Mutating a minibinder against a Leptospira helix-turn-helix protein

The target was a DNA-binding helix-turn-helix protein from Leptospira borgpetersenii.

Target sequence: MGKESAQARKSITSSLNVNEVVQNIKDLLEKKKVFLQKSLKEENIAKELGLNLHQLSEIVNVEFGNNFPSLINQYRIEEAKKLLLDHPEKTTSEIGSRAGFSSKSTFYMEFKKFTGTNPNAYRRKKLKSEAAFNKNI

Starting minibinder: QESFADLSPAEQVAFYSAVQNLLYELFVDDVNEMLDEFARRYAEEHGLPPFDEEDEEDEDAEEERMMEILYQAALAEAERLERRRERRRR

A model of the two together, with the target as the first chain:
């Protein structure tokens, strides 16, 4: 009785620890928006979470279906899409920088990877669609 | 002979992903930083404008130039790295 209960609690504790780490990662991304930091390193996040790098990398791969750079860039691109429309006066280079990209070329290619088009064309198309909609109002 | 702009959007993404996968297989780290370094070196070696040069007046031209330099640099480095892999197997 007591030995089997202790084993079951250890198993539950291990399972809860993984779920807590996943939630902490989500909070870092969605609430603190750590993806905006240009110098963000996977090892620094692992350290903050009390994990070694291998543990964090495995959790990101298994629980998020991604590697760490790709996960971060996914969040950065979603932010960039919003910023492009909210700030039509800013250059796409400035938008990429504000979204956390330290490299313009990386921003351009990641943007195309996730959206199918480049940032400037994306903005022009969305603004044209807004203008057409407003005209019909 | 061929340029990045001649690729369809799907081909552009496929090329980028293929080069990222090759570099990731060989190095595991900072693949995008490596691609930028290849592009900077290629531009310098070929007497091209600095890879990171901005053109706020024509952002489409800036992007096209950057992507073309990156494309040519990545082709050159992918070929070099593939020869490296081949030699290591021998």

All structures and outcomes here were computed predictions, and none was measured at the bench.

1. The first mutant put lysine in place of the binder's Tyr16, phenylalanine in place of Glu54 and methionine in place of Glu62. It ranked far worse than the start and could not be placed reliably on the target. Tyr16, in helix 1, had rested against target Met109, and Glu62, in helix 3, had formed a salt bridge with target Lys104. Either loss could have mattered.

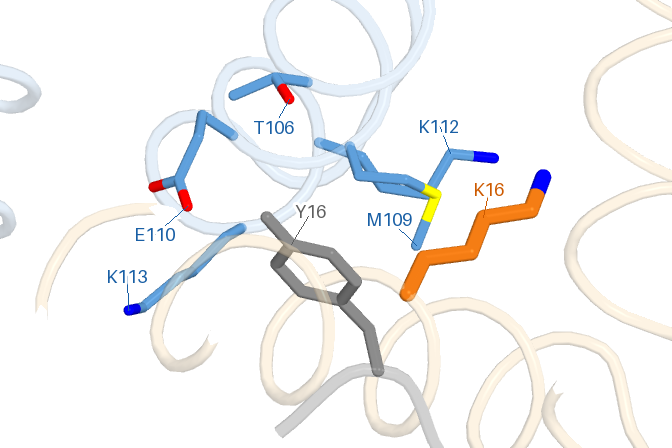
Lysine in place of Tyr16, overlaid on the earlier pose near target Met109 and Glu110, with the old side chain gray, the new orange and target residues blue. These views use one predicted model apiece and draw its polar contacts as dashes; the text counts only contacts that most of the models share.

2. With serine in place of Asn32, leucine in place of Asp36 and asparagine in place of Glu56, predicted affinity fell sharply. No dependable binding mode emerged. Asn32 and Glu56 had touched target Thr106 and Thr91, respectively, while Asp36, in helix 2, had made hydrogen bonds to target Ser103 and Ser105 that a leucine side chain cannot supply.

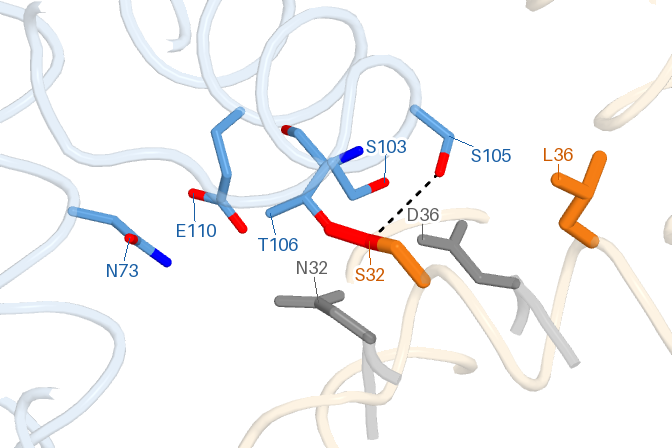
Serine in place of Asn32 and leucine in place of Asp36, with target Ser103, Ser105 and Thr106.

3. Histidine in place of Asn32, glutamine in place of Glu54 and tyrosine in place of Met66 ranked far worse. Met66 had nestled against target Lys104, Ser105 and Tyr108. A rigid ring may have been too bulky there, although the modelled complex was too uncertain to tell.

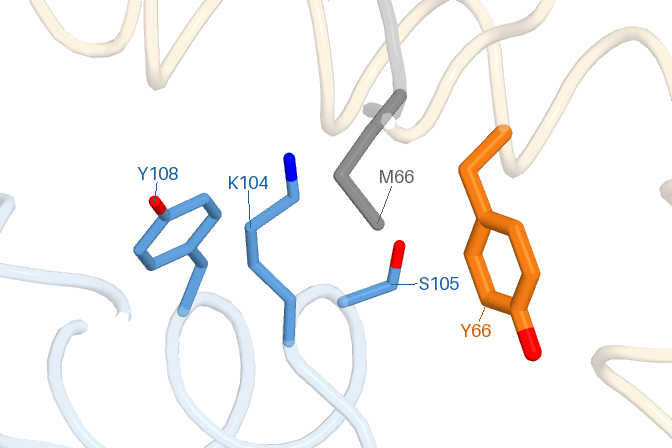
Tyrosine in place of Met66, with target Lys104, Ser105 and Tyr108.

4. Next came alanine in place of Asp36, arginine in place of Glu53 and aspartate in place of Glu54. Predicted affinity fell steeply, and the binder's position became uncertain. Alanine removed the carboxylate facing the target's serines. The two loop glutamates had only grazed target Lys104, but arginine there might have been repelled.

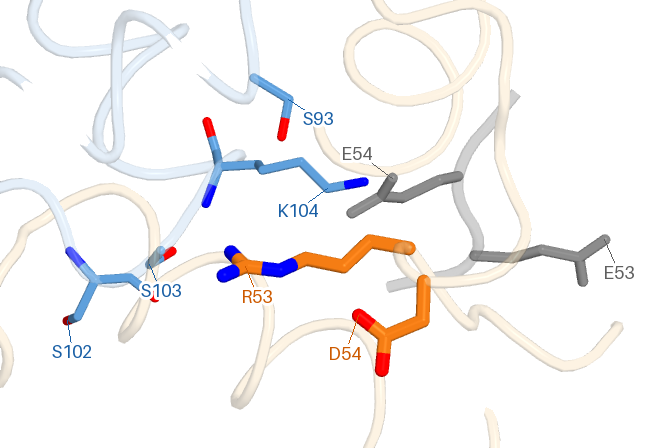
Arginine in place of Glu53 and aspartate in place of Glu54, overlaid on the earlier pose near target Ser93 and Lys104.

5. A mutant with alanine in place of Gln20, aspartate in place of Glu54 and leucine in place of Glu62 ranked much worse. It gave no convincing complex, perhaps because the new hydrocarbon side chains could replace neither Gln20's hydrogen bond to target Glu110 nor Glu62's salt bridge to target Lys104.

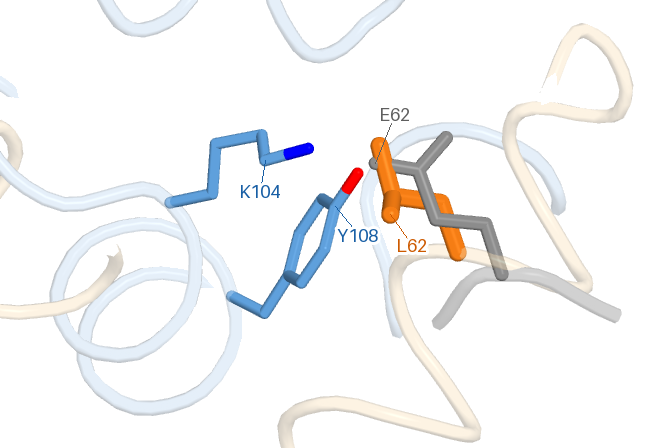
Leucine in place of Glu62, overlaid on the earlier pose beside target Lys104 and Tyr108.

6. Asparagine in place of Glu33, proline in place of Asp60 and lysine in place of Glu62 brought a large fall in predicted affinity. The pose was unreliable. Asp60 had bonded to target Asn120 and Arg124, and Glu62 to target Lys104, so removing one charge and reversing the other probably spoiled the match with this basic surface.

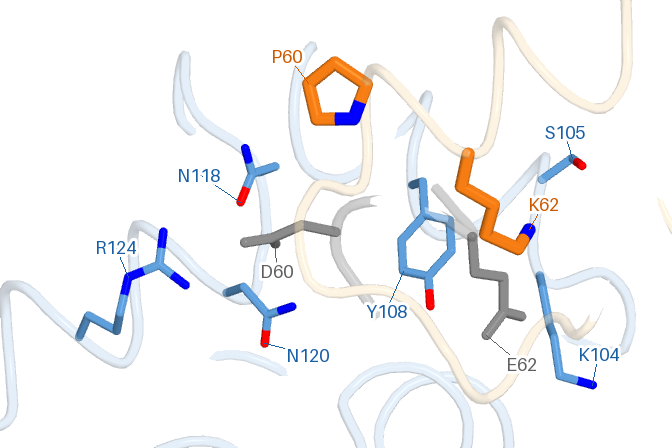
Proline in place of Asp60 and lysine in place of Glu62, with target Lys104, Asn120 and Arg124.

7. Isoleucine in place of Phe4, lysine in place of Tyr16 and glutamine in place of Glu54 ranked far worse, with no trustworthy placement. Both aromatic rings had leaned on target Met109, whose nonpolar side chain was presumably a poor partner for lysine.

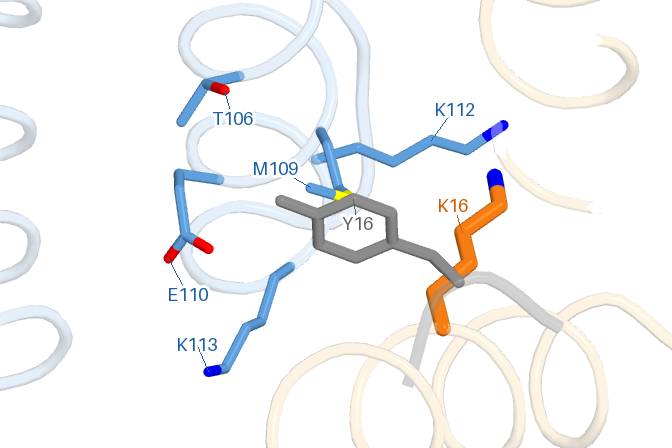
Lysine in place of Tyr16, with target Met109, Lys112 and Lys113.

8. With valine in place of Pro9, phenylalanine in place of Tyr16 and proline in place of Phe51, predicted affinity rose sharply, and this became the working design. Val9 reached target Gly116, Phe16 stayed against target Met109, and Pro51 made no lasting contact. Elsewhere, binder Gln20 and Asn32 gained hydrogen bonds to target Lys113 and Glu110, respectively, and binder Glu33 paired with target Lys41, although binder Phe4 left Met109. The binder may have seated better overall, but no single mutation could be credited.

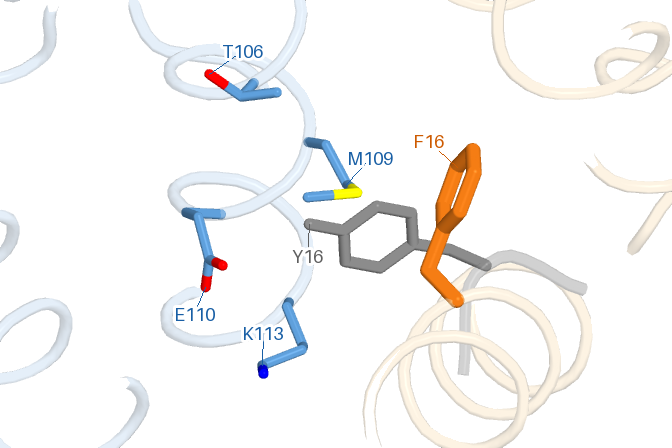
Phenylalanine in place of Tyr16, with target Met109, Glu110 and Lys113.

9. Alanine in place of Glu53, leucine in place of Glu63 and isoleucine in place of Met67 ranked far worse than the new working design. Its docking was uncertain. Glu63 and Met67 had both lain against target Tyr108. Leucine could not keep Glu63's hydrogen bond to target Asn118, and branched isoleucine may have fitted poorly.

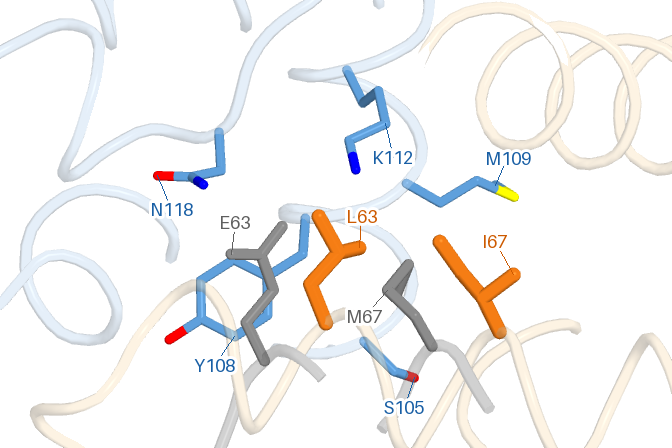
Leucine in place of Glu63 and isoleucine in place of Met67, overlaid on the earlier pose near target Tyr108, Met109 and Asn118.

10. Leucine went in place of Val9, glutamate in place of Phe16 and arginine in place of Asp52. Predicted affinity fell heavily, leaving no credible pose. A charge against target Met109 was again a suspect, though Val9's fit at target Gly116 and Asp52's hydrogen bond to the target backbone at Lys104 were also at stake.

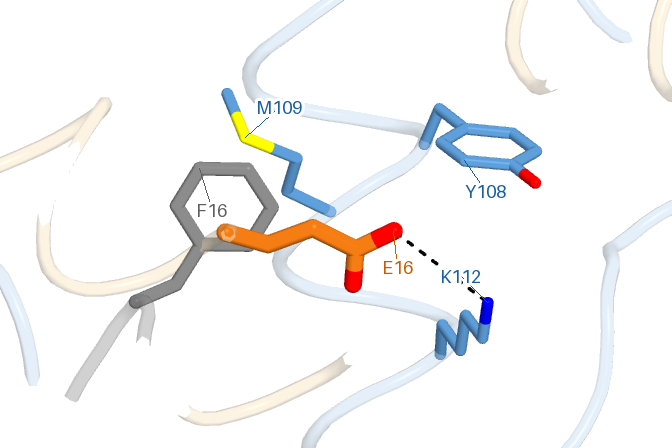
Glutamate in place of Phe16, with target Tyr108, Met109 and Lys112.

11. The mutant carrying aspartate in place of Glu33, alanine in place of Asp36 and asparagine in place of Asp60 ranked far worse. Its interface was ill defined. It shortened the acid paired with target Lys41, removed the one facing target Ser103 and Ser105, and neutralized the one paired with target Arg124, suggesting that reach or charge mattered among them.

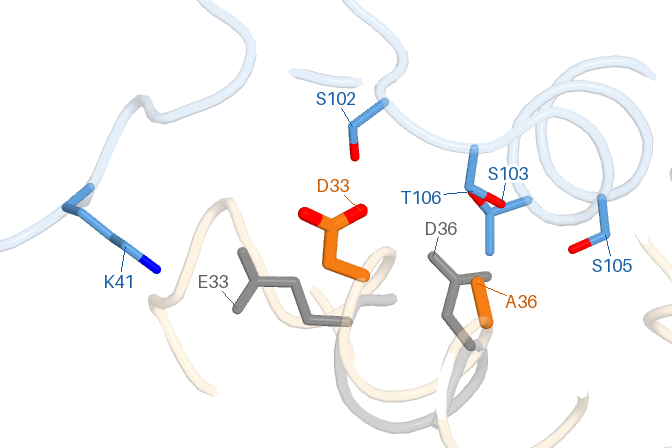
Aspartate in place of Glu33 and alanine in place of Asp36, overlaid on the earlier pose near target Lys41, Ser103 and Ser105.

12. With tyrosine in place of Asn32, isoleucine in place of Asp52 and alanine in place of Glu54, predicted affinity fell a long way. No clear pose remained. Tyrosine may have been too large where Asn32 had met target Thr106 and Glu110, and the binder's loop also lost acids near target Lys104.

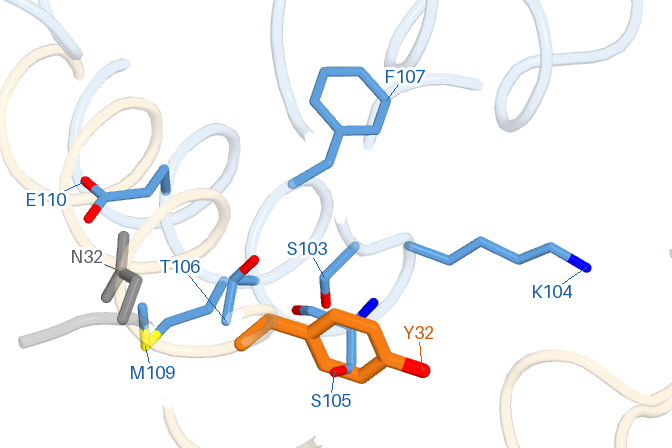
Tyrosine in place of Asn32, overlaid on the earlier pose near target Thr106, Met109 and Glu110.

13. Proline in place of Ser17, arginine in place of Leu35 and glutamate in place of Asp52 ranked much worse, with the binding geometry in doubt. Proline could have disrupted helix 1, while arginine brought a charge to where Leu35 had touched target Met109.

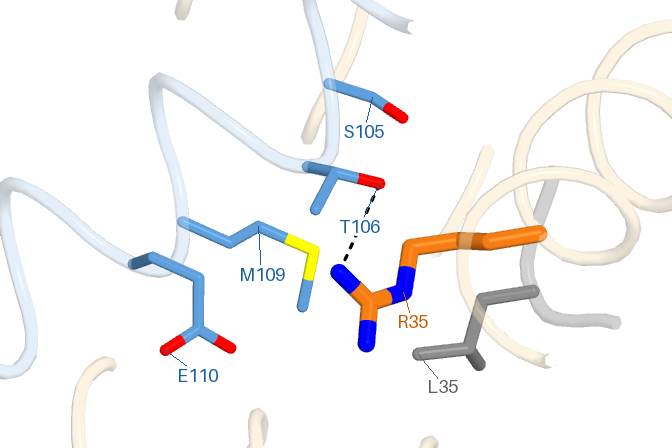
Arginine in place of Leu35, with target Thr106, Met109 and Glu110.

14. Alanine in place of Met66, glutamine in place of Met67 and proline in place of Glu79 ranked better, and all three were carried forward. Ala66 still touched target Ser105 and Tyr108, and its backbone now hydrogen-bonded to the serine. Gln67 stayed against target Tyr108 and Met109 while adding hydrogen bonds to target Lys112, Asn118 and the Tyr108 backbone, so an amide seemed to suit this partly polar site. Pro79 made no steady contact. Binder Phe4 returned to Met109 and binder Asp29 bonded to target Lys41, while binder Asn32 and Leu35 lost contacts.

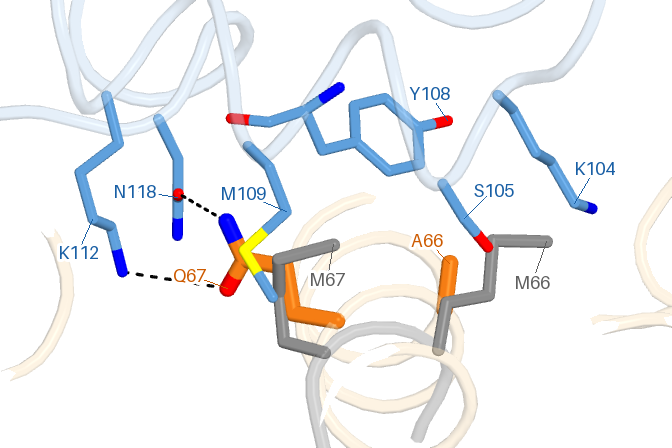
Alanine in place of Met66 and glutamine in place of Met67, with target Ser105, Tyr108, Lys112 and Asn118.

15. Methionine in place of Phe4, leucine in place of Phe16 and leucine in place of Val28 left predicted affinity essentially unchanged, and the working design stood. Met4 and Leu16 both met target Met109, suggesting that nonpolar character counted for more than a ring. Leu28 reached target Leu53 and His54, but this and nearby gains may have been offset by losing binder Asp29's bond to target Lys41.

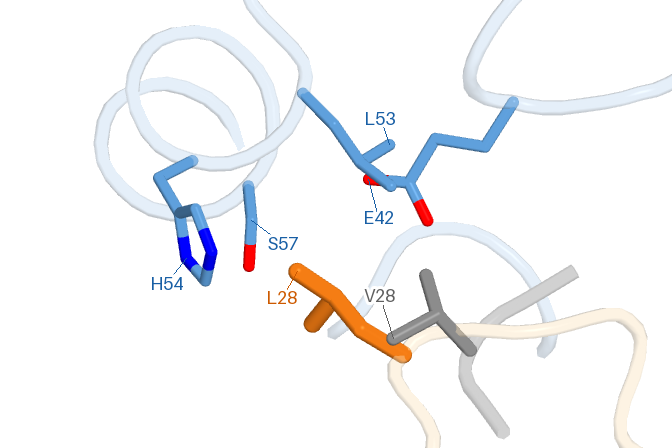
Leucine in place of Val28, with target Glu42, Leu53 and His54.

16. With alanine in place of Glu53, glycine in place of Ala73 and methionine in place of Ala74, predicted affinity rose, giving a new working design. Ala53 kept the hydrogen bond to target Lys104, which ran through the binder's backbone and needed no glutamate. Gly73 stayed off the interface, and Met74 reached target Met109. That added packing was a plausible, unproven source of the gain.

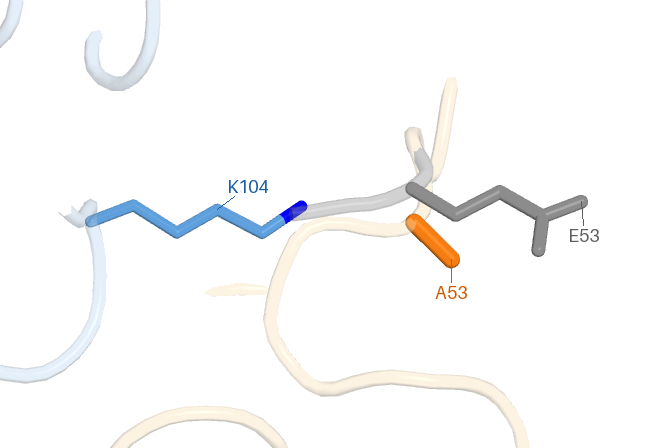
Alanine in place of Glu53, with target Lys104.

17. Tyrosine in place of Phe16, glycine in place of Asp55 and glutamine in place of Arg65 ranked about level and were not kept. Tyr16 added a hydrogen bond to target Glu110, and Gln65 removed a positive charge near target Lys104, but binder Met74 slipped off target Met109. These effects may have cancelled.

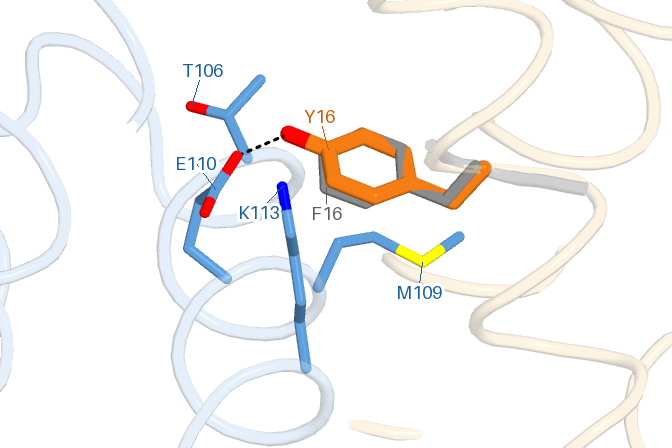
Tyrosine in place of Phe16, with target Met109, Glu110 and Lys113.

18. Lysine in place of Gln12, valine in place of Asp29 and glutamate in place of Leu70 ranked far worse. Lys12 traded a hydrogen bond with target Lys112 for a close approach of like charges. Val29 gave up the loop's hold on target Lys41 and the backbone of target Glu42 and Glu43. Glu70 gained hydrogen bonds to target Ser105 and Thr106, but set a charge against target Met109, probably at some cost.

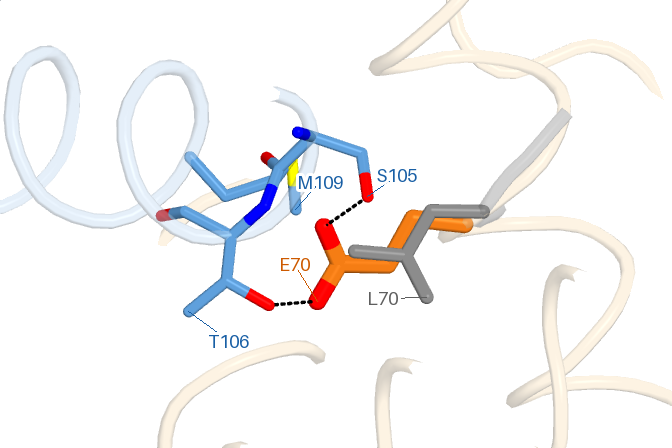
Glutamate in place of Leu70, with target Ser105, Thr106 and Met109.

The best design overall was mutant 16, which ranked far better than the start. It carried Val9, Phe16, Pro51, Ala53, Ala66, Gln67, Gly73, Met74 and Pro79.

Final sequence: QESFADLSVAEQVAFFSAVQNLLYELFVDDVNEMLDEFARRYAEEHGLPPPDAEDEEDEDAEEERAQEILYQGMLAEAPRLERRRERRRR

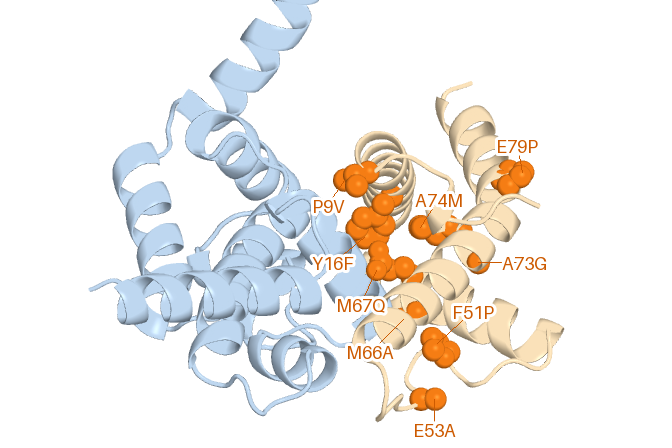
The final complex, with the target pale blue, the binder pale orange and side chains that differ from the start as orange spheres.

Because mutations always came in threes, preferences at single positions remained inferences. The predictions favored a nonpolar cover over target Met109, supplied by binder Phe4, Phe16, Leu70 and Met74, with binder Val9 and Val13 alongside against target Lys112. Position 16 accepted phenylalanine, tyrosine or leucine. Beside target Tyr108, the favored pairing was a small residue at binder position 66 and a hydrogen-bonding glutamine at 67.

Around that core, the predictions favored polar, mostly acidic partners. Binder Glu59, Asp60 and Glu62 paired with target Arg123, Arg124 and Lys104, respectively, and binder Glu63 bonded to target Thr92 and Asn120. Binder Asp29, Asp30 and Glu33 gathered around target Lys41, binder Asp36 bonded to target Ser102 and Ser103, and binder Gln12 and Gln20 reached target Lys112 and Lys113. The changes to avoid, judging by the mutants that ranked far worse, were charges facing target Met109, rings at binder positions 32 and 66, proline in the middle of helix 1, and loss of the binder's acids at 36, 60 and 62.